# Reading a nanobody interface on EIIBCA-Man

The nanobody covers a patch of Fusobacterium EIIBCA-Man where the two ends of the target sequence meet. Helices near the C-terminus supply hydrophobic and charged side chains, and a loop near the N-terminus offers hydrogen-bonding partners.

Target sequence: MLEYFNSKLITYIDGRHTKAEVLKILVDLIGKNSDILKDEKHFYESIMAREELGSTGIGQGIAIPHTRSEQLDKIVVAVGLLENRINFNAPDGEDAKLIVLVGAPKGKNREYLSLVSDLTRTFRDKKFRESIICASNYQELLGSLAELK

Starting nanobody: EVQLVESGGGLVQPGGSLRLSCAASGFTFSSYSMSWVRQAPGKGLEWIGRILKSGITYYNPSLKSLVTISRDNSKNTLYLQMNSLRAEDTATYYCAKNQFTVTPDGTITLTPAYWGQGTTVTVSS

Modelled complex:
Amino acid sequence: MLEYFNSKLITYIDGRHTKAEVLKILVDLIGKNSDILKDEKHFYESIMAREELGSTGIGQGIAIPHTRSEQLDKIVVAVGLLENRINFNAPDGEDAKLIVLVGAPKGKNREYLSLVSDLTRTFRDKKFRESIICASNYQELLGSLAELK
Amino acid sequence: EVQLVESGGGLVQPGGSLRLSCAASGFTFSSYSMSWVRQAPGKGLEWIGRILKSGITYYNPSLKSLVTISRDNSKNTLYLQMNSLRAEDTATYYCAKNQFTVTPDGTITLTPAYWGQGTTVTVSS
């Protein structure tokens, strides 16, 4: 699972933001640090459209906004840890602090579903989740994510 | 300066148990994952297991039933409990501080990076 993460696509987001702003920051991060997005604006609109169909908060401070896109040739993951939590309509009512944005090509359904399942299972482990969420800067976030596997 | 000092090694009979300790200093112990590694005489290094800063443990499958790794962050100490020891468990046992590294392409890896001097365990009938 660590193979899906790249330090250039991981960020600590300080300050107060809306959901739309956070998702824009993460999409911009992908666009600035890779050539994977053929059309960044379209990809952002796809993420937002998917989120509007049903928010992707999974509980315990975690959201996994995601989309299937023709703008991608491979799975991409971007990670944001928020200083200030935001609402992703999680089933437990807890606002999200860790945002794991996933984009997948339309032709890679099995790999995509496996990744989302693995992410969900991994972040439901209380000890692991708390080590990530309690990070207070980029280096601490990287150190916690480096423990994936 | 990172310092890792293993202790608790010695002579033990087959079937016996032993607990090794590793005293850590020179870094924030609670912020790093740690490993145990051993080297039998004339053999290469064998990874025993890893304990994450969260307390989650991973073990070499061939040793999983014989070992337990724990940590006490308040004492800056890493432990290796070994049970049902066999002659083939005779080795020098090292603790190591893991460190993440980032390659120029942004790949993240976690590897043992700083090592102690080791403590020798001899299992002898």

All structures and binding changes here are computed, with none measured at the bench. Residues are numbered sequentially along each chain, without an antibody numbering scheme. Each variant edits the binder and is compared with the running best, initially the starting nanobody.

## CDR3 and CDR2 on the target's helices

Thr109 to Ser removes a methyl group from a CDR3 residue with no steady target contact. Would you agree that this makes a better binder?

Disagree; predicted binding is about equal, and the edit is left behind. Ser109 only grazes target Leu2, so the methyl probably matters little.

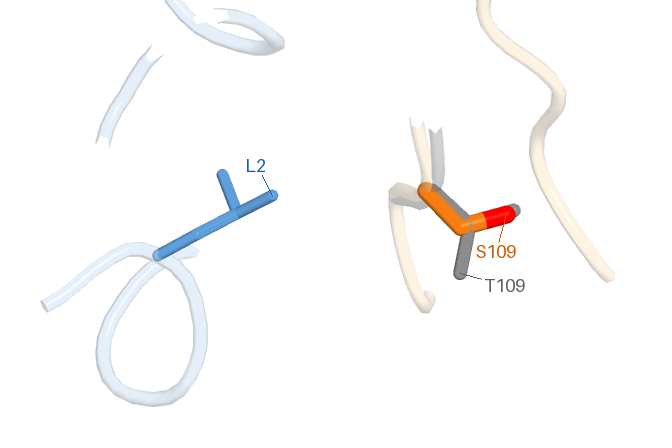
Thr109 to Ser near target Leu2, with the old side chain gray, the new one orange and the target blue. Only one of the repeated predictions is pictured each time, with dashes for its possible hydrogen bonds; the text counts only contacts that most of the models share.

Ile56 to Leu alters a CDR2 residue resting on target Asp125 and Phe128, while Leu110 to Asn alters a CDR3 residue resting on target Glu147. Is the pair affinity-enhancing, affinity-reducing or affinity-neutral?

It is predicted to be affinity-enhancing, and both edits carry forward. Leu56 keeps the Asp125 contact, and Asn110 lies against target Ala146 and hydrogen-bonds to its backbone. That bond may anchor CDR3, although the credit cannot be divided between the edits.

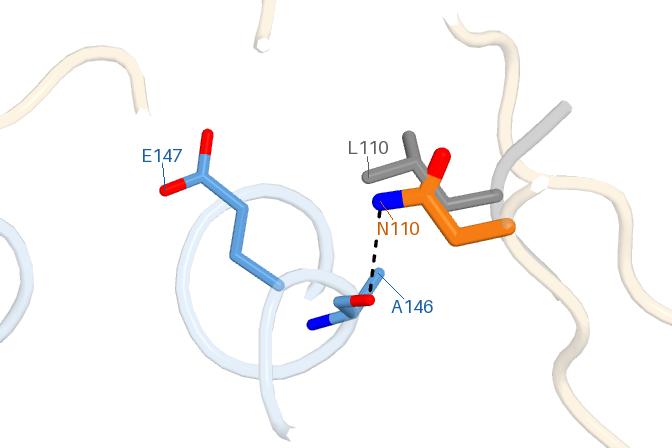
Leu110 to Asn beside target Ala146 and Glu147.

Lys53 to Ser shortens a CDR2 residue that leans on target Glu147 and bonds to it through the binder's backbone. Should you prioritize this edit?

Yes; predicted binding rises, and Ser53 joins the running best. It keeps the backbone bond and adds a side-chain hydrogen bond to Glu147. A short hydroxyl side chain seems better placed to meet this carboxylate than a long, flexible lysine.

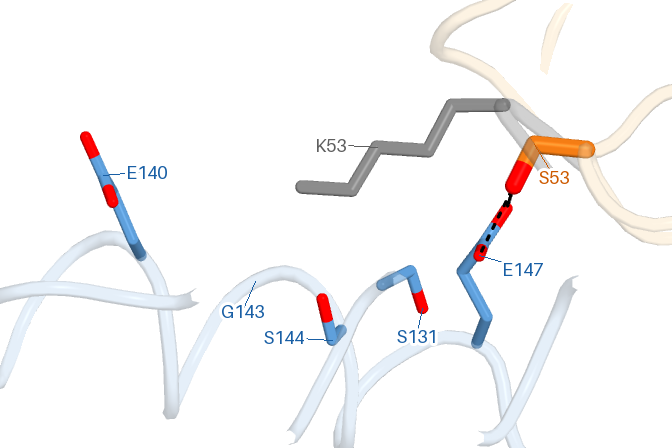
Lys53 to Ser among target Ser131, Ser144 and Glu147.

## Around target Glu147

Ser33 to Leu enlarges a CDR1 residue that touches target Glu147 and bonds to it through the binder's backbone. Leu52 to Ala trims a CDR2 residue lying against target Phe128 and Glu147. Do you agree that this variant beats the running best?

Agree; it is predicted to bind far better, and both edits are kept. Leu33 preserves the serine's interactions, while Ala52 touches Glu147 alone. Moving bulk from one loop to the other may improve the fit, but the contacts do not explain so large a gain.

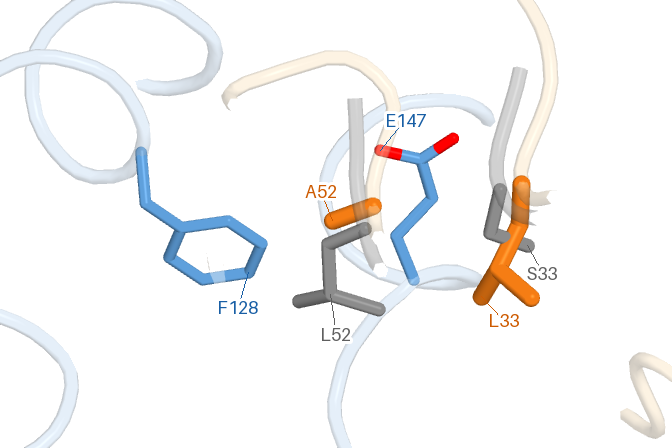
Ser33 to Leu and Leu52 to Ala with target Phe128 and Glu147.

Asn110 to Pro replaces the residue that touches target Ala146 and hydrogen-bonds to its backbone. Does this enhance affinity, reduce it or leave it alone?

It sharply reduces predicted affinity, so Asn110 stays. The binder shifts, Pro110 meets target Leu2, and binder Leu33 and Arg50 lose their bonds to target Glu147. Proline cannot donate a hydrogen bond and restricts the backbone, and either could unsettle the interface.

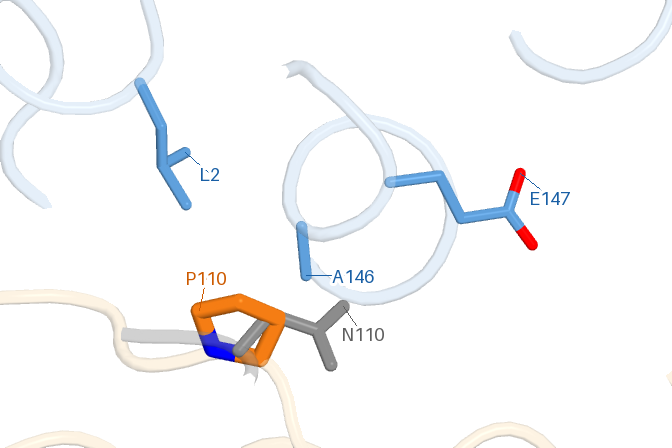
Asn110 to Pro with target Leu2, Ala146 and Glu147.

## The target's N-terminal loop and last helix

Ser53 to His replaces a hydrogen-bond partner of target Glu147. Gly106 to Leu adds a side chain where the CDR3 backbone bonds to target Ser7. Does this variant deserve priority?

No; predicted binding falls steeply, and neither edit is kept. No reliable bound arrangement emerges. Both edits may crowd close hydrogen bonds, though this pair alone cannot apportion the blame.

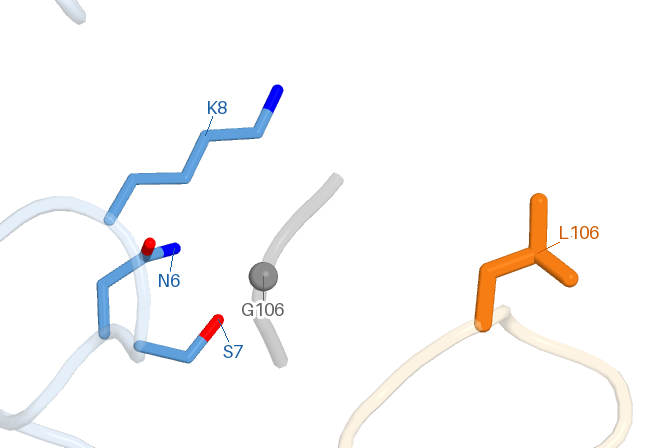
Gly106 to Leu, overlaid on the earlier design's pose, near target Asn6, Ser7 and Lys8.

Leu33 to Ser restores the original residue where leucine rests on target Glu147 and offers it a backbone hydrogen bond. Would you agree that binding improves?

Disagree; predicted binding is far worse, and Leu33 stays. Ser33 scarcely reaches Glu147. With alanine at binder position 52, leucine's bulk appears necessary to seat this part of the interface.

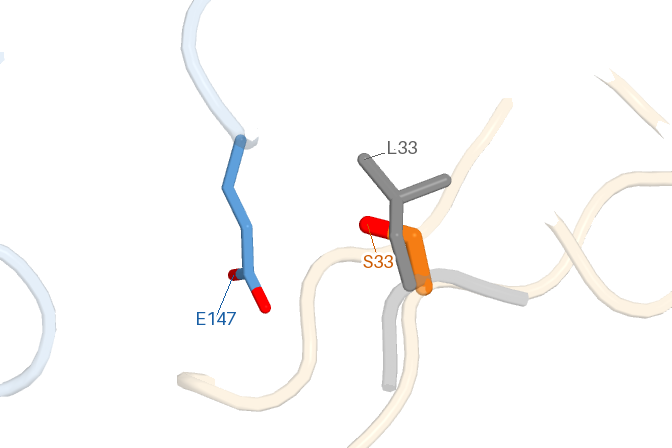
Leu33 to Ser beside target Glu147.

Asp105 to Thr changes a CDR3 residue whose backbone bonds to target Asn6, and Asn110 to Trp replaces the partner of target Ala146. How would you categorise the effect on affinity?

The pair is predicted to be strongly affinity-reducing and is dropped. The binder cannot be placed with confidence. Tryptophan may be too large for the asparagine's site, but the threonine could also contribute.

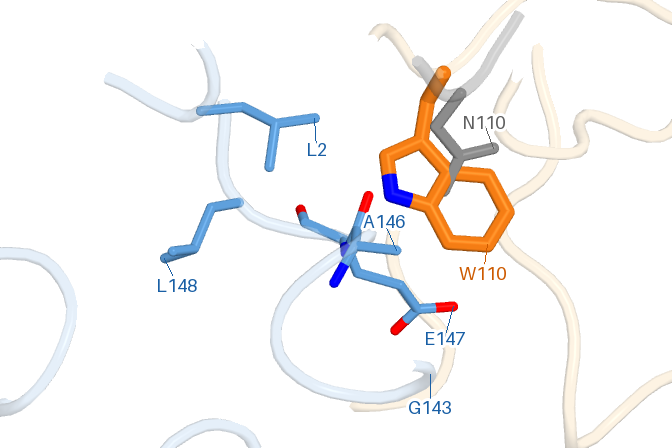
Asn110 to Trp, superimposed on the earlier pose, with target Leu2, Ala146 and Glu147.

## Charged and polar parts of the surface

Leu56 to Lys puts a charge where leucine now touches target Asp125 and Phe128. Thr107 to His changes a CDR3 residue that brushes target Asn6. Should this variant be high on your list to make?

No; predicted binding falls, and the running best stands. Lys56 keeps both contacts and forms a salt bridge with Asp125, while His107 remains marginal. The bridge may not repay the cost of stripping water from a charge beside Phe128, though the histidine could share the blame.

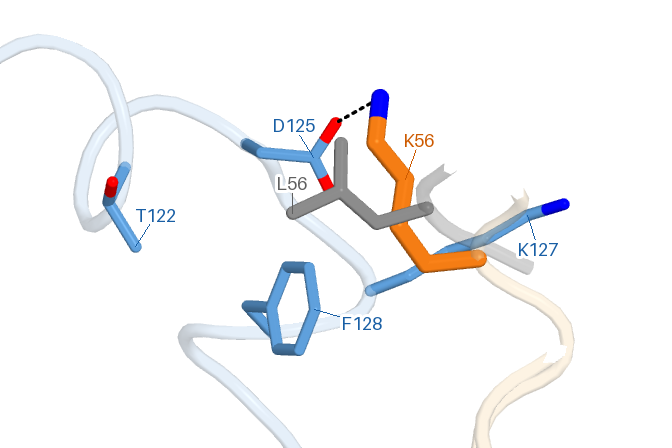
Leu56 to Lys among target Asp125, Lys127 and Phe128.

Leu33 to Asp changes the residue lying against target Glu147, and Asp105 to Ser changes the one whose backbone bonds to target Asn6. Do you agree that the result is a better binder?

Disagree; it is predicted to bind far worse and is discarded. There is no trustworthy pose to inspect. Repulsion between Asp33 and Glu147, together with lost leucine packing, is plausible, but the effect of Ser105 is not isolated.

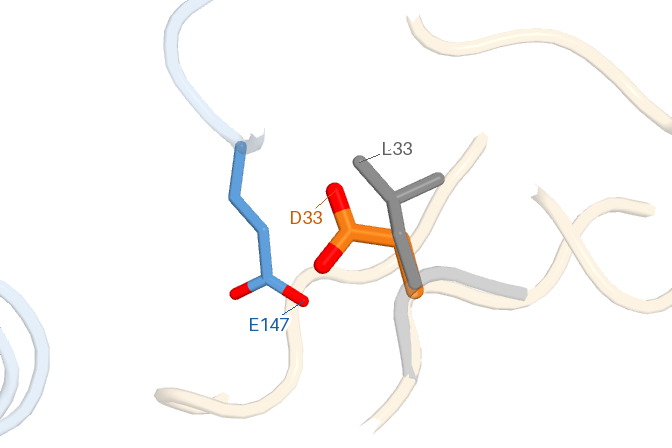
Leu33 to Asp, laid onto the earlier pose, beside target Glu147.

Ser31 to Arg places a positive charge at a CDR1 position that only skims target Glu147. Is it enhancing, reducing or neutral for affinity?

It is predicted to be affinity-neutral and is not adopted. Arg31 also hardly touches Glu147, which suggests that an opposite charge adds little from so peripheral a position.

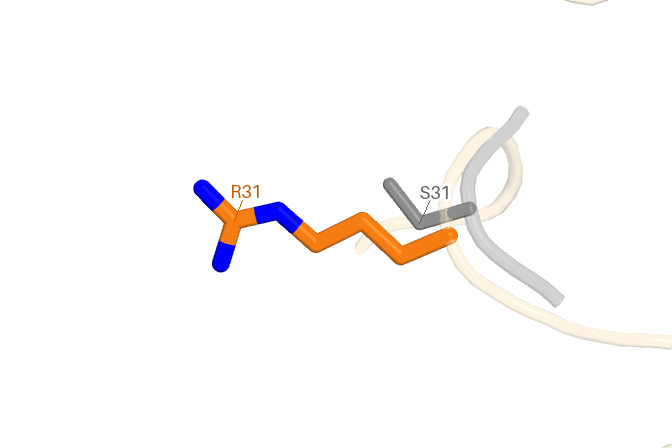
Ser31 to Arg, with no target residue close enough to be drawn.

## CDR2 and the target's C-terminal region

Arg50 to Lys alters a CDR2 side chain that hydrogen-bonds to the backbone of target Glu147 and Leu148. Tyr58 to Arg replaces a ring resting on target Lys149. Would you prioritize the pair?

No; modelled binding drops greatly, and both edits are rejected. Lys50 makes only glancing contact with Leu148 and Lys149, while Arg58 still lies against Lys149. Lysine probably cannot match arginine's reach and bonding geometry, and Arg58 brings like charges together; either could matter.

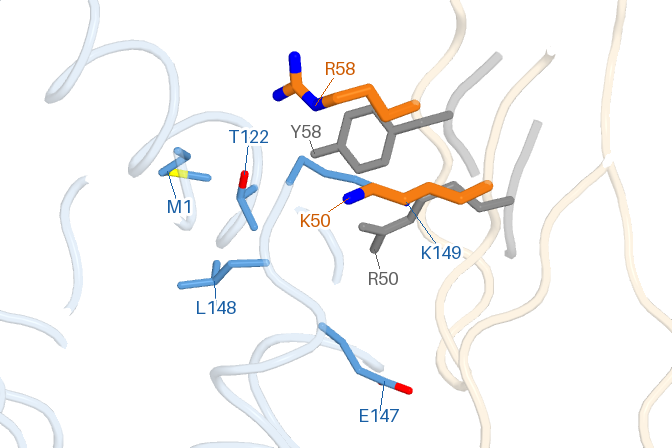
Arg50 to Lys and Tyr58 to Arg with target Glu147, Leu148 and Lys149.

Leu33 to Phe enlarges the residue against target Glu147, and Leu56 to Ile restores the original side chain where leucine meets target Asp125 and Phe128. Would you agree that this improves on the running best?

Disagree; expected binding is far worse, so both leucines stay. The variant has no dependable placement on the target. Since Ile56 is accommodated in the starting design, crowding by Phe33 is a reasonable but unproven suspect.

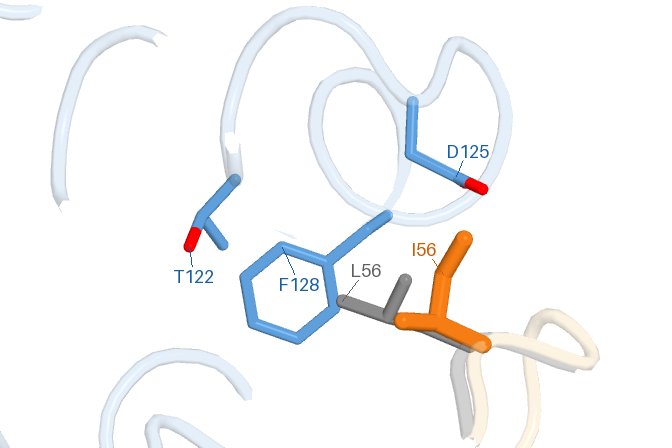
Leu56 to Ile, overlaid on the earlier pose, with target Thr122, Asp125 and Phe128.

## Side chains in CDR3 and around CDR1

Ile108 to Val removes one carbon from a CDR3 side chain nestled among target Leu2, Asn6, Ser7, Leu142 and Ala146. Which affinity category fits?

The edit is strongly affinity-reducing in the prediction, and Ile108 stays. No convincing complex forms. Isoleucine bridges both ends of the target chain, and valine probably underfills this largely hydrophobic site.

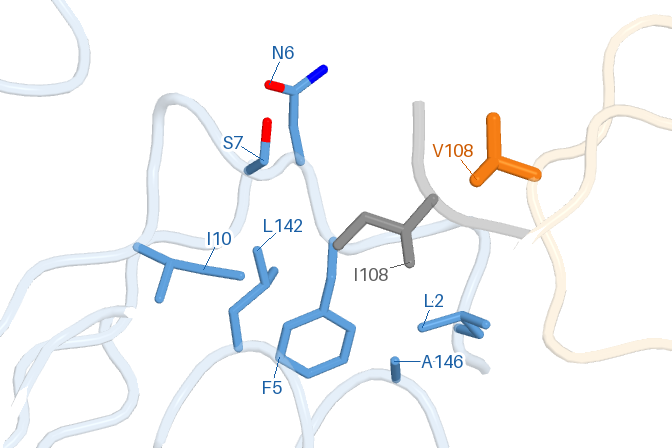
Ile108 to Val, placed on the earlier pose, among target Leu2, Ser7, Leu142 and Ala146.

Leu33 to Ser and Ala52 to Asn make polar a pair of residues that both rest on target Glu147. Is this variant one to prioritize?

No; predicted binding falls, and it is set aside. Ser33 hydrogen-bonds to Glu147, and Asn52 lies against it. The loss is milder than with Ser33 alone, so asparagine may refill some of the vacated space.

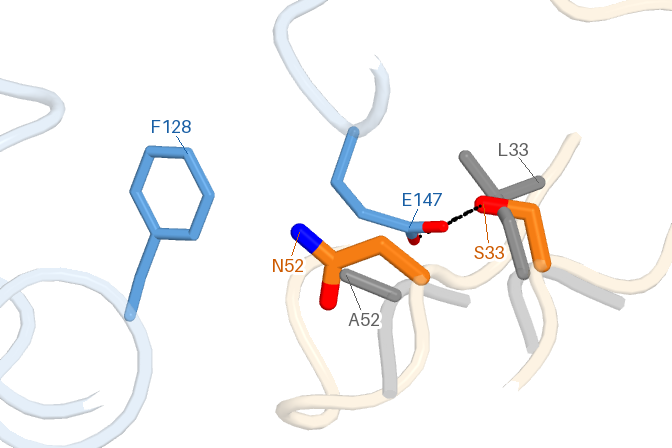
Leu33 to Ser and Ala52 to Asn with target Phe128 and Glu147.

Tyr32 to Ala strips the ring from a CDR1 residue that only grazes target Glu147. Do you agree that this variant binds better?

Disagree; predicted binding is about equal, and Tyr32 is retained. Ala32 is similarly peripheral, so the ring seems to contribute little to the interface.

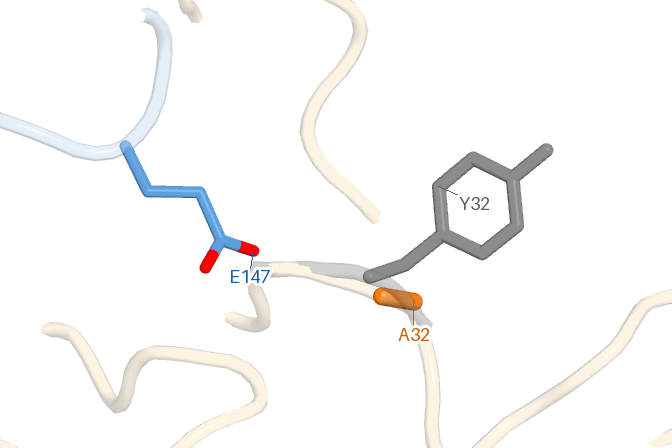
Tyr32 to Ala near target Glu147.

## CDR3 along the N-terminal loop

Gly106 to Leu, this time alone, changes the residue whose backbone pairs with that of target Ser7. Does it raise affinity, lower it or leave it unchanged?

It greatly lowers predicted affinity, and Gly106 stays. The bound position becomes uncertain, showing that this edit is damaging even without His53. The turn probably needs glycine's small size or its unusual backbone freedom.

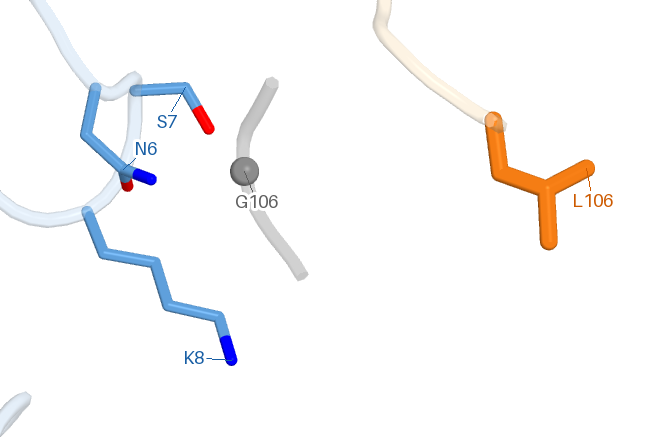
Gly106 to Leu, superimposed on the earlier pose, beside target Asn6, Ser7 and Lys8.

Tyr58 to Phe removes the hydroxyl from the ring on target Lys149. Ile108 to Val shortens the residue set among target Leu2, Leu142, Ala146 and the N-terminal loop. Should you give this pair priority?

No; computed binding falls sharply, and neither edit carries forward. No credible pose results. Val108 alone causes a large loss, so this variant reveals little about the tyrosine's hydroxyl.

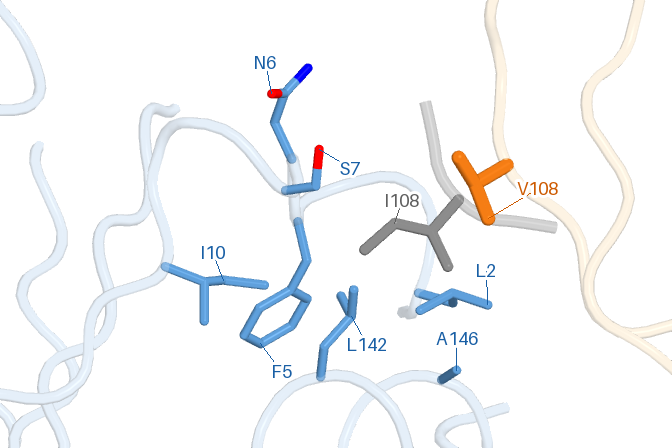
Ile108 to Val, overlaid on the earlier pose, with target Leu2, Asn6, Leu142 and Ala146.

## The whole interface

The overall best design carries Ser33 to Leu, Leu52 to Ala, Lys53 to Ser, Ile56 to Leu and Leu110 to Asn. It is predicted to bind far better than the start, with a confidently modelled interface.

Final nanobody: EVQLVESGGGLVQPGGSLRLSCAASGFTFSSYLMSWVRQAPGKGLEWIGRIASSGLTYYNPSLKSLVTISRDNSKNTLYLQMNSLRAEDTATYYCAKNQFTVTPDGTITNTPAYWGQGTTVTVSS

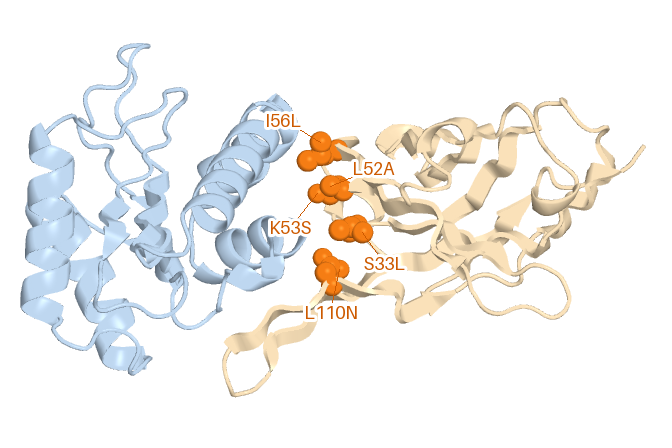
The final complex, with the target pale blue, the binder pale orange and the side chains that differ from the start as orange spheres.

The predictions favor a binder that surrounds target Glu147, with leucine at 33, a small alanine at 52, a serine hydroxyl at 53 and Arg50 reaching the nearby target backbone. Alongside, they favor uncharged packing, with binder Leu56 on target Asp125 and Phe128 and binder Tyr58 on target Lys149. The evidence for positions 50, 52, 56 and 58 comes only from paired edits.

In CDR3, they favor Gly106 against target Ser7, the full bulk of Ile108 between the target's ends, and a hydrogen-bond donor such as Asn110 facing target Ala146. Binder Phe100 also covers the last helix, though no variant tests it. The edits tried at binder positions 31, 32 and 109 make little difference.

The clearest things to avoid are shrinking Ile108, putting bulk at 106, placing proline at 110, and returning to Ser33 alongside Ala52. Paired edits also cast doubt on acidic or aromatic residues at 33 and on positive charges at 56 or 58, even where a salt bridge forms.